Designing a minibinder against a Lachnospiraceae nucleotidyltransferase domain-containing protein

The starting design is a 93-residue minibinder that lays its second and third helices against the target, a nucleotidyltransferase domain-containing protein from Lachnospiraceae. All structures here, and all verdicts on whether binding rises, falls or holds, come from computation rather than measurement.

Target sequence: MTSDEYFDAVKALLKQYDVKRAVLFGSRAKGTATPHSDFDIAVSGVEDIDGLRDAIYDIPSLFSTDIVDLDRPLSQNLREDIEQYGIQI

Starting design: SLIEELLKIAEKYLKENLEEIVKLVEEIKNAKSREERRKAIKRLKKFMVGIYDQTMEEFYRRFPGVDEEYAKRILKDVFSAVLAVLQALAYLN

Structure prediction before any mutation:
Amino acid sequence: MTSDEYFDAVKALLKQYDVKRAVLFGSRAKGTATPHSDFDIAVSGVEDIDGLRDAIYDIPSLFSTDIVDLDRPLSQNLREDIEQYGIQI
Amino acid sequence: SLIEELLKIAEKYLKENLEEIVKLVEEIKNAKSREERRKAIKRLKKFMVGIYDQTMEEFYRRFPGVDEEYAKRILKDVFSAVLAVLQALAYLN
């Protein structure tokens, strides 16, 4: 599974879980990712965020995704990273 | 063939690390919370990335000048299949 195929699978899960807003951030948004870098995605409007996280980790791939909840308080550094480099998806 | 040689290298490193792989699968099975389970899955995936890297490094060393994208794609597909089996085994009680 390529990184593009994995990312497509993640985006399909975001749609399945009716995610209202999703923002790619971190190394892949900054252009500093290595071939094995994790995906970092911030989400809002998700009723079952733990279900979304479980489904993402169950994707049988070497890649993994960290999900951050925009509807909860964020550290200043994380909020600034998302605001400055985030890519809406 | 070069594909056969790639798969033999992958088999070697998977076998050499089988005890740790089994341990990591057991950690997923024995997780006490959803968060603990996700962390255990991440540990397995990171360990498998290490094996993927060892395999590719030996392959390129032994067969310099091969088509890197084709070899990477094949090995990623093999490791996806291996992960599918390992995660299914972790689901069994």

Binder helix 2 runs from the target's acidic helix, which bears D50, D54, Y57 and D58, to its loop residues H36 and D38. Helix 3 lies near the target's N-terminus, and both helices meet the target loop from I59 to F63. Substitutions are always in the binder, and each mutant is made from and compared with the baseline, the best design so far.

Claim: the mutant with K to D at position 46 and the baseline bind about equally. True or false?

Prediction: false; the mutant binds far worse. K46, on helix 2, forms a salt bridge with target D38, whereas aspartate finds no stable partner. Placing one acid near another probably adds repulsion.

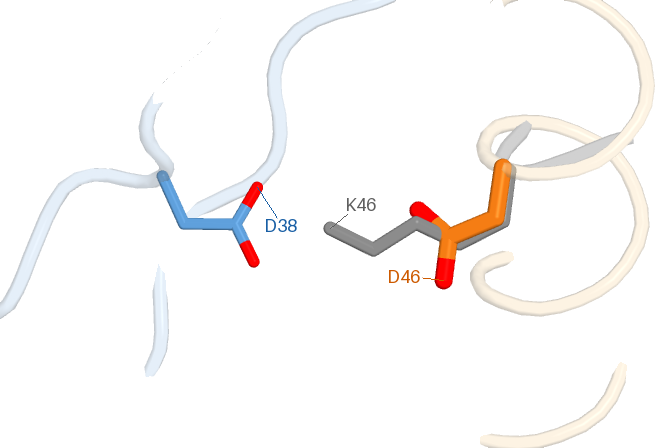
K to D at position 46 beside target D38, with the old side chain gray, the new one orange and target residues blue. Each close-up shows one of several predicted models, with close polar atoms joined by dashes; a bond that most other predictions lack is treated as absent in the text.

Does the mutant with S to P at position 80 and A to R at position 84 retain, exceed or fall short of the baseline's binding?

Prediction: it falls short. Proline trades serine's hydrogen bonds to the backbone of target M1 and P60 for packing on S61, while arginine rests on P60 as alanine did. Proline may strain helix 3, but either substitution could be responsible.

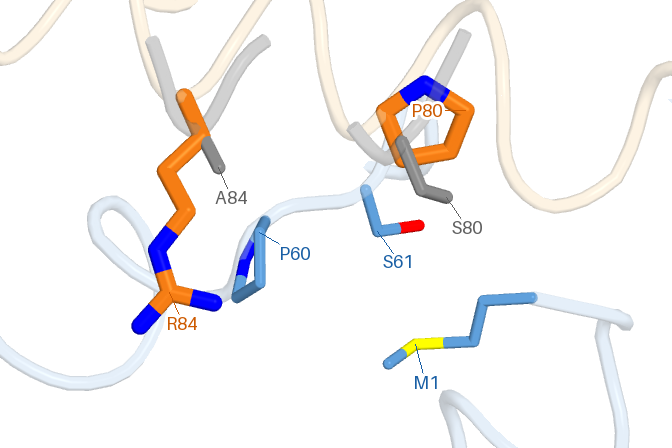
S to P at position 80 and A to R at position 84, with target M1, P60 and S61.

After K to Y at position 45, how well does this binder bind?

Prediction: probably far less well than before. From helix 2, K45 donates hydrogen bonds to the backbone of target Y57, I59, S61 and F63. The mutant yields no reliable bound structure, plausibly because a rigid ring cannot replace a small charged tip among backbone oxygens.

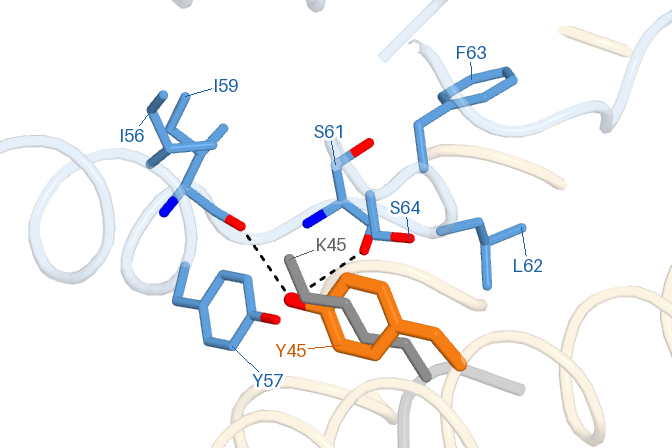
K to Y at position 45, with target I56, Y57, I59 and S61 to S64.

Claim: K to R at position 45 leaves binding about the same. True or false?

Prediction: false; the mutant binds worse. Arginine keeps the charge and the same backbone partners, but packs on target Y57 instead of S61. Its broad, flat tip may fit this site less well than lysine's compact one.

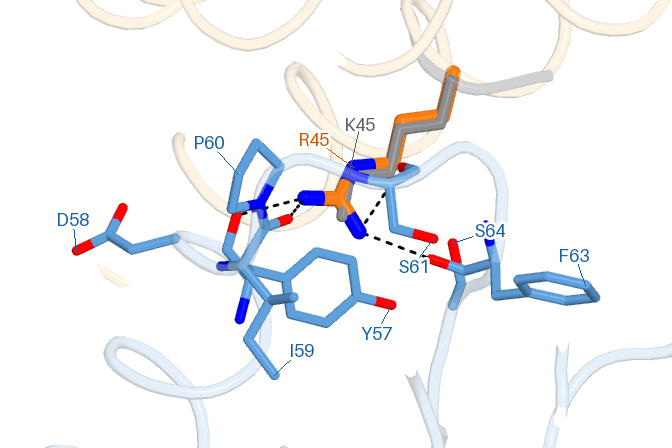
K to R at position 45, with target Y57 to S61, F63 and S64.

With M to S at position 48 and F to E at position 79, does binding hold, rise or fall?

Prediction: it falls steeply. In the baseline, F79 on helix 3 lies against target L62, which M48 on helix 2 only grazes. The mutant cannot be placed with confidence, perhaps because the polar pair spoils a hydrophobic surface or the binder's own packing.

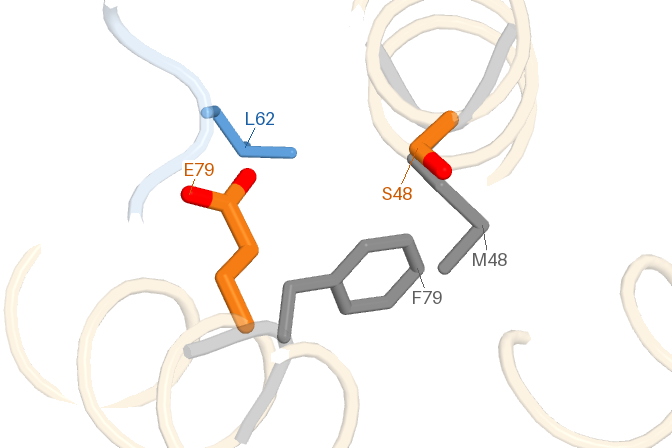
M to S at position 48 and F to E at position 79 near target L62, with the mutant laid onto the earlier design's pose.

After K to S at position 45 and D to V at position 77, how does the binder fare?

Prediction: it probably binds less well. Serine only brushes target S61 and L62, apparently too short for lysine's backbone bonds. On helix 3, valine gives up aspartate's hydrogen bond to the target M1 backbone, so both changes may contribute.

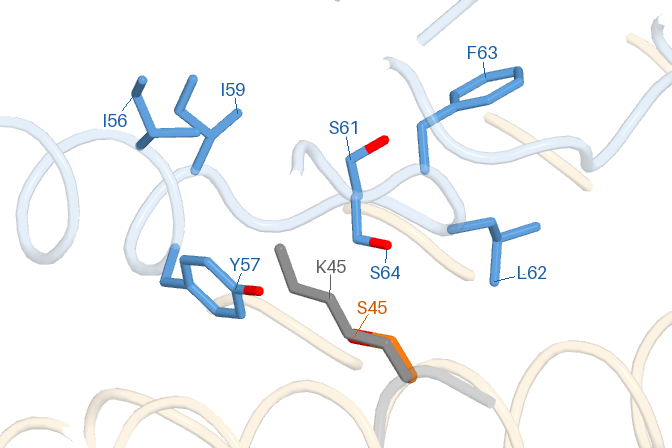
K to S at position 45, with target I56, Y57, I59 and S61 to S64.

Claim: the mutant with R to K at position 73 binds about as well as the baseline. True or false?

Prediction: false; it binds better and becomes the baseline. This helix 3 position exchanges a salt bridge with target E5 for packing on T2. The binder's K46 also loses its salt bridge, so the contacts do not explain the gain.

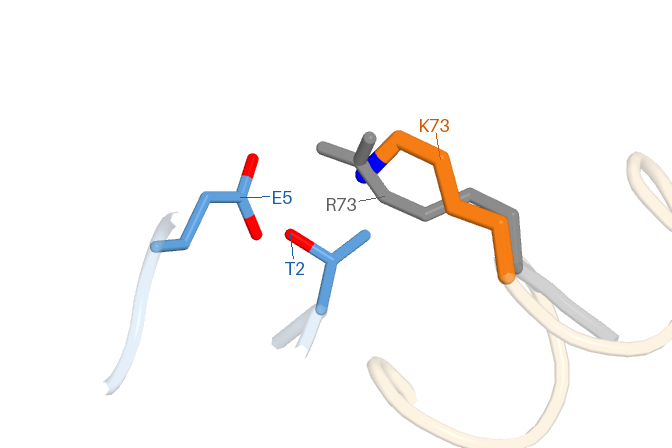
R to K at position 73, with target T2 and E5.

Does R to W at position 38 retain, exceed or fall short of the baseline's binding?

Prediction: it exceeds it, and the substitution is kept. Binder R38, on helix 2, pairs with target D50 and D54 but sits close to the positive R53. Tryptophan packs on D50, R53, D54 and Y57 and hydrogen-bonds to D54. Broad coverage without a charge clash seems to outweigh the lost salt bridges. The binder's K46 also regains its bridge to target D38.

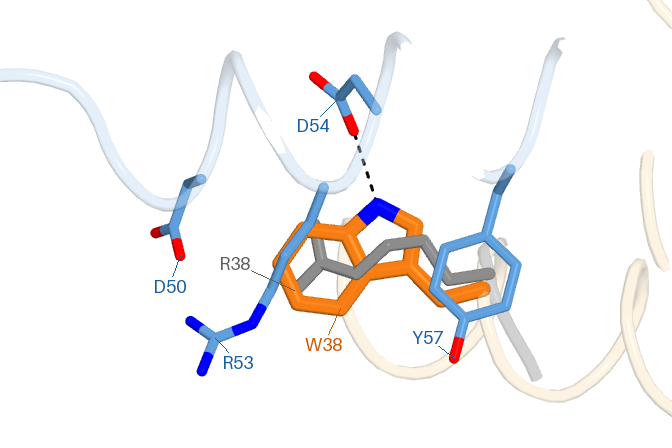
R to W at position 38, with target D50, R53, D54 and Y57.

After K to E at position 76 and S to A at position 80, how well does this binder bind?

Prediction: probably about as well as before, so the baseline stays. Position 76, on helix 3, keeps its main-chain hydrogen bond with target M1, and glutamate adds one to H36. Alanine scarcely reaches M1 and P60, suggesting that serine's bonds are dispensable or compensated here.

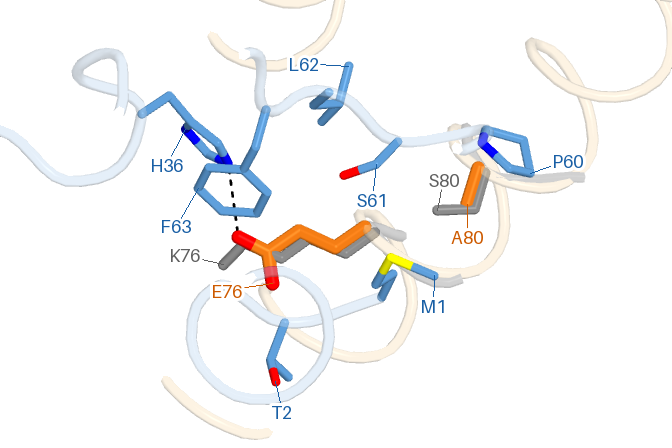
K to E at position 76 and S to A at position 80, with target M1, T2, H36 and P60 to F63.

Claim: K to Y at position 42 with Q to Y at position 87 leaves binding about equal. True or false?

Prediction: true, and neither is adopted. On helix 2, Y42 replaces salt bridges to target D38 and D66 with a hydrogen bond to D38 and packing on D38 and S64. On helix 3, Y87 keeps glutamine's bond to the target Y57 backbone and adds packing on D58 and P60. Gains and losses may cancel.

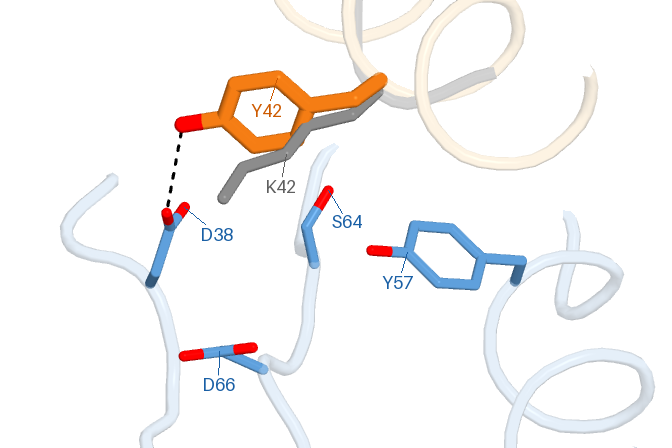
K to Y at position 42, with target D38, Y57, S64 and D66.

With W to R at position 38 and Y to F at position 52, does binding hold, rise or fall?

Prediction: it falls sharply. Arginine restores its salt bridges and its clash with target R53, undoing an earlier gain. On helix 2, phenylalanine packs on target H36 and L62 just as tyrosine does, so any cost of removing the hydroxyl remains unclear.

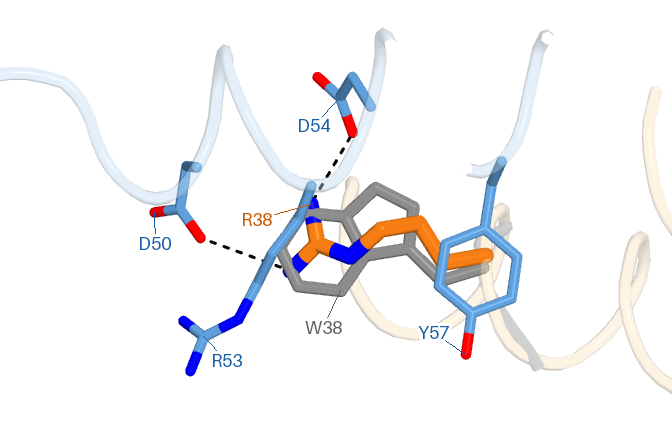
W to R at position 38, with target D50, R53, D54 and Y57.

After S to I at position 80, how well does this binder bind?

Prediction: probably far less well. Isoleucine packs on target M1 and P60 instead of hydrogen-bonding to them, while binder K76 loses M1 and Y52 loses L62. Since alanine is tolerated in a double mutant, crowding by the branched side chain is the likelier cause.

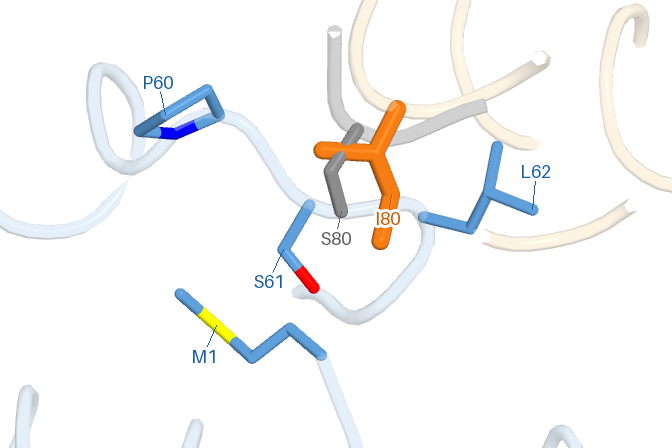
S to I at position 80, with target M1 and P60 to L62.

Claim: the mutant with R to Q at position 37 matches the baseline. True or false?

Prediction: false; it binds worse. From helix 2, R37 forms salt bridges with target D54 and D58. The shorter, neutral glutamine holds no lasting contact, suggesting that this acidic patch calls for positive charge.

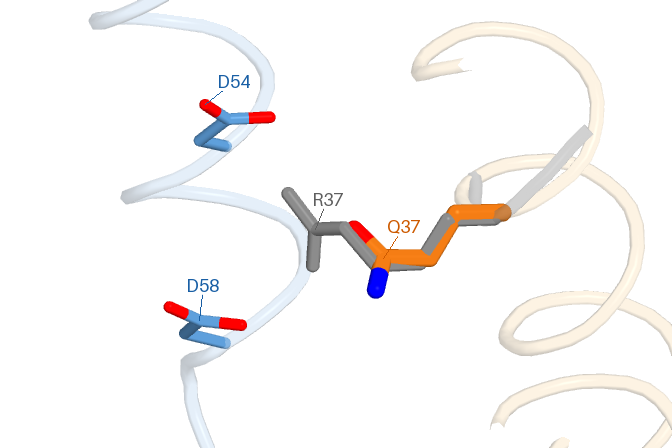
R to Q at position 37, with target D54 and D58.

Does F to L at position 79 retain, exceed or fall short of the baseline's binding?

Prediction: it falls short. Leucine still touches target L62, but binder Y52 no longer does, and K76 loses its main-chain bond with target M1. The larger ring may hold this cluster together.

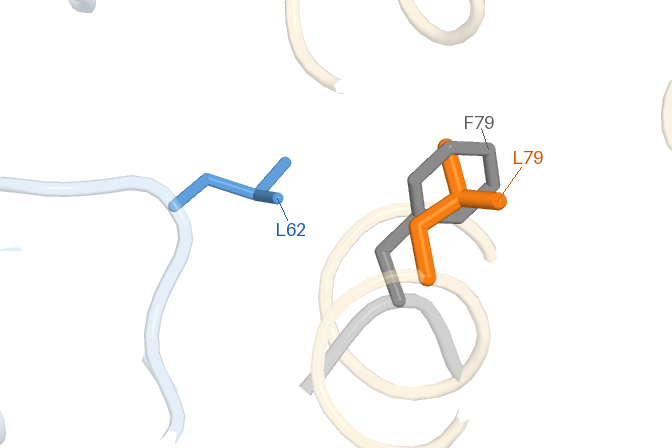
F to L at position 79, with target L62.

After R to Y at position 37, how does the binder fare?

Prediction: it probably binds less well. Tyrosine offers a hydrogen bond to target D58 in place of salt bridges to D54 and D58. As with glutamine, a neutral side chain appears a poor replacement.

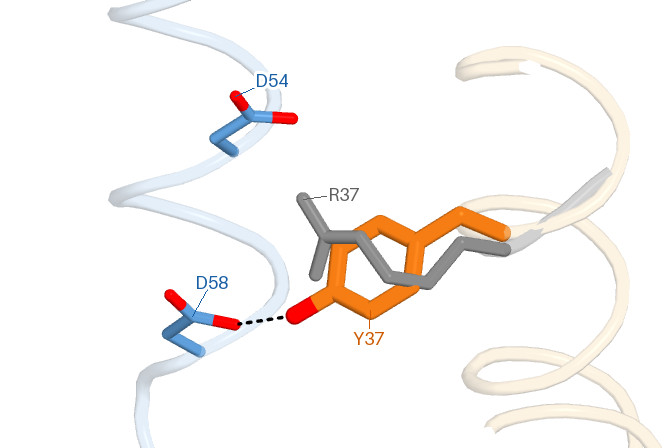
R to Y at position 37, with target D54 and D58.

Claim: K to H at position 42 with Y to K at position 91 leaves binding about equal. True or false?

Prediction: false; the mutant binds better, and both substitutions carry forward. Histidine hydrogen-bonds to target D38, giving up lysine's salt bridges. On helix 3, K91 forms a salt bridge with target D58, where tyrosine packed and hydrogen-bonded. Binder K46 also gains a bond to the target H36 backbone, and K76 packs on F63. Neither substitution can be credited alone.

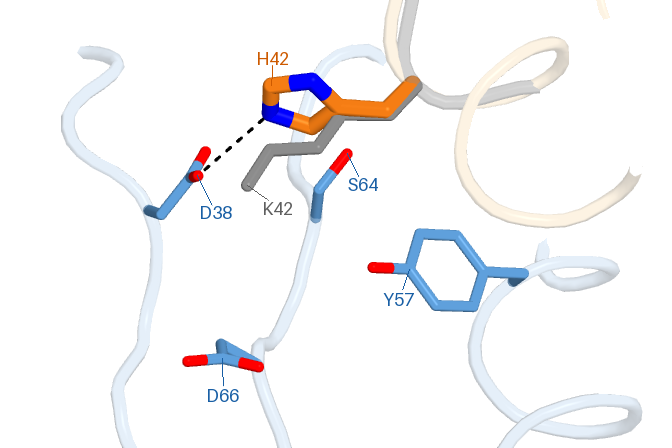
K to H at position 42, with target D38, Y57, S64 and D66.

With A to E at position 84, does binding hold, rise or fall?

Prediction: it holds, and alanine stays. Both side chains rest on target P60 from helix 3, and nothing else shifts, so there seems to be room for the acid but no partner for it.

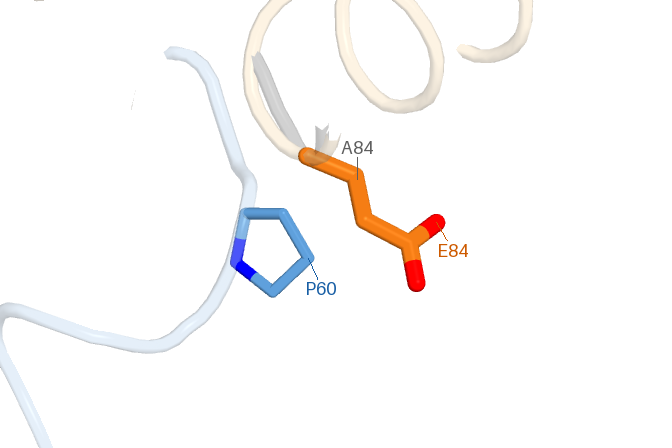
A to E at position 84, with target P60.

After Y to T at position 52 and F to M at position 79, how well does this binder bind?

Prediction: probably far less well. Both rings pack on target L62, and Y52 also covers H36, whereas threonine and methionine merely skim L62. Losing this aromatic cover is the likely cause, though the shares are unknown.

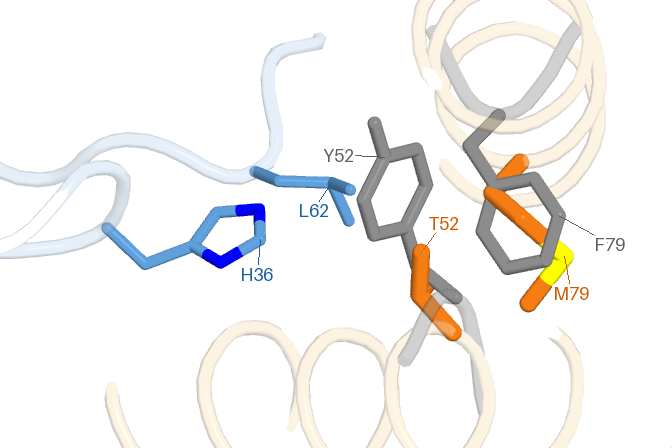
Y to T at position 52 and F to M at position 79, with target H36 and L62.

Claim: S to D at position 80 with Q to L at position 87 leaves binding about equal. True or false?

Prediction: true, so the baseline stands. Aspartate keeps the hydrogen bond to the target M1 backbone and packs on P60. Leucine trades glutamine's bond to the target Y57 backbone for packing on D58, suggesting some latitude at both positions.

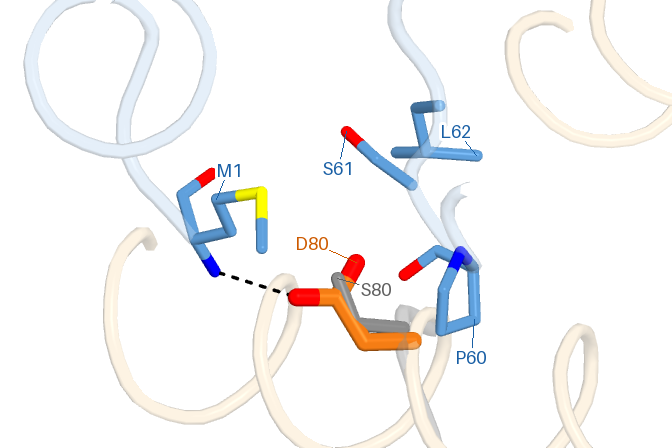
S to D at position 80, with target M1 and P60 to L62.

The best design overall carries R to W at position 38, K to H at position 42, R to K at position 73 and Y to K at position 91. It is predicted, with a confidently modelled interface, to bind far better than the starting design.

Final design: SLIEELLKIAEKYLKENLEEIVKLVEEIKNAKSREERWKAIHRLKKFMVGIYDQTMEEFYRRFPGVDEEYAKKILKDVFSAVLAVLQALAKLN

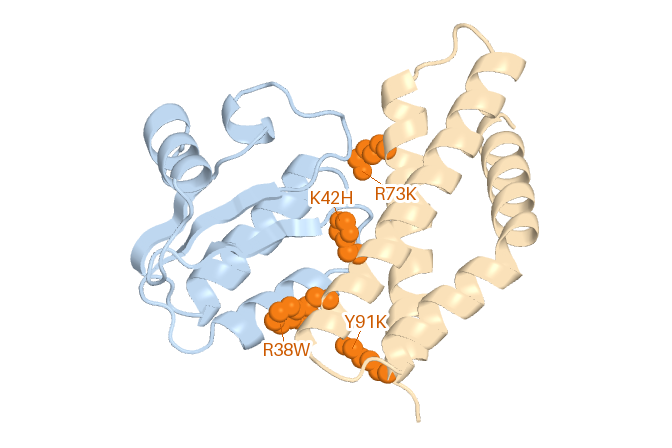
The final complex, with the target pale blue, the binder pale orange and side chains that differ from the start as orange spheres.

For this target, the predictions favor lysine at binder position 45 to engage the backbone from target Y57 to F63, and aromatic rings at binder positions 52 and 79 around target L62. Along the target's acidic helix, they favor arginine at position 37 for D54 and D58, and tryptophan at 38 to cover D50, R53 and Y57. Lysine suits position 46, facing target D38, and edges out arginine at 73 for unclear reasons. Histidine at 42 and lysine at 91 are favored as a pair. Position 80 appears to need a compact side chain, while 76, 84 and 87 accept some variation.

The predictions argue against an acid at position 46, neutral residues at 37, isoleucine at 80, smaller or polar replacements for the rings around target L62, and even the conservative swap to arginine at 45.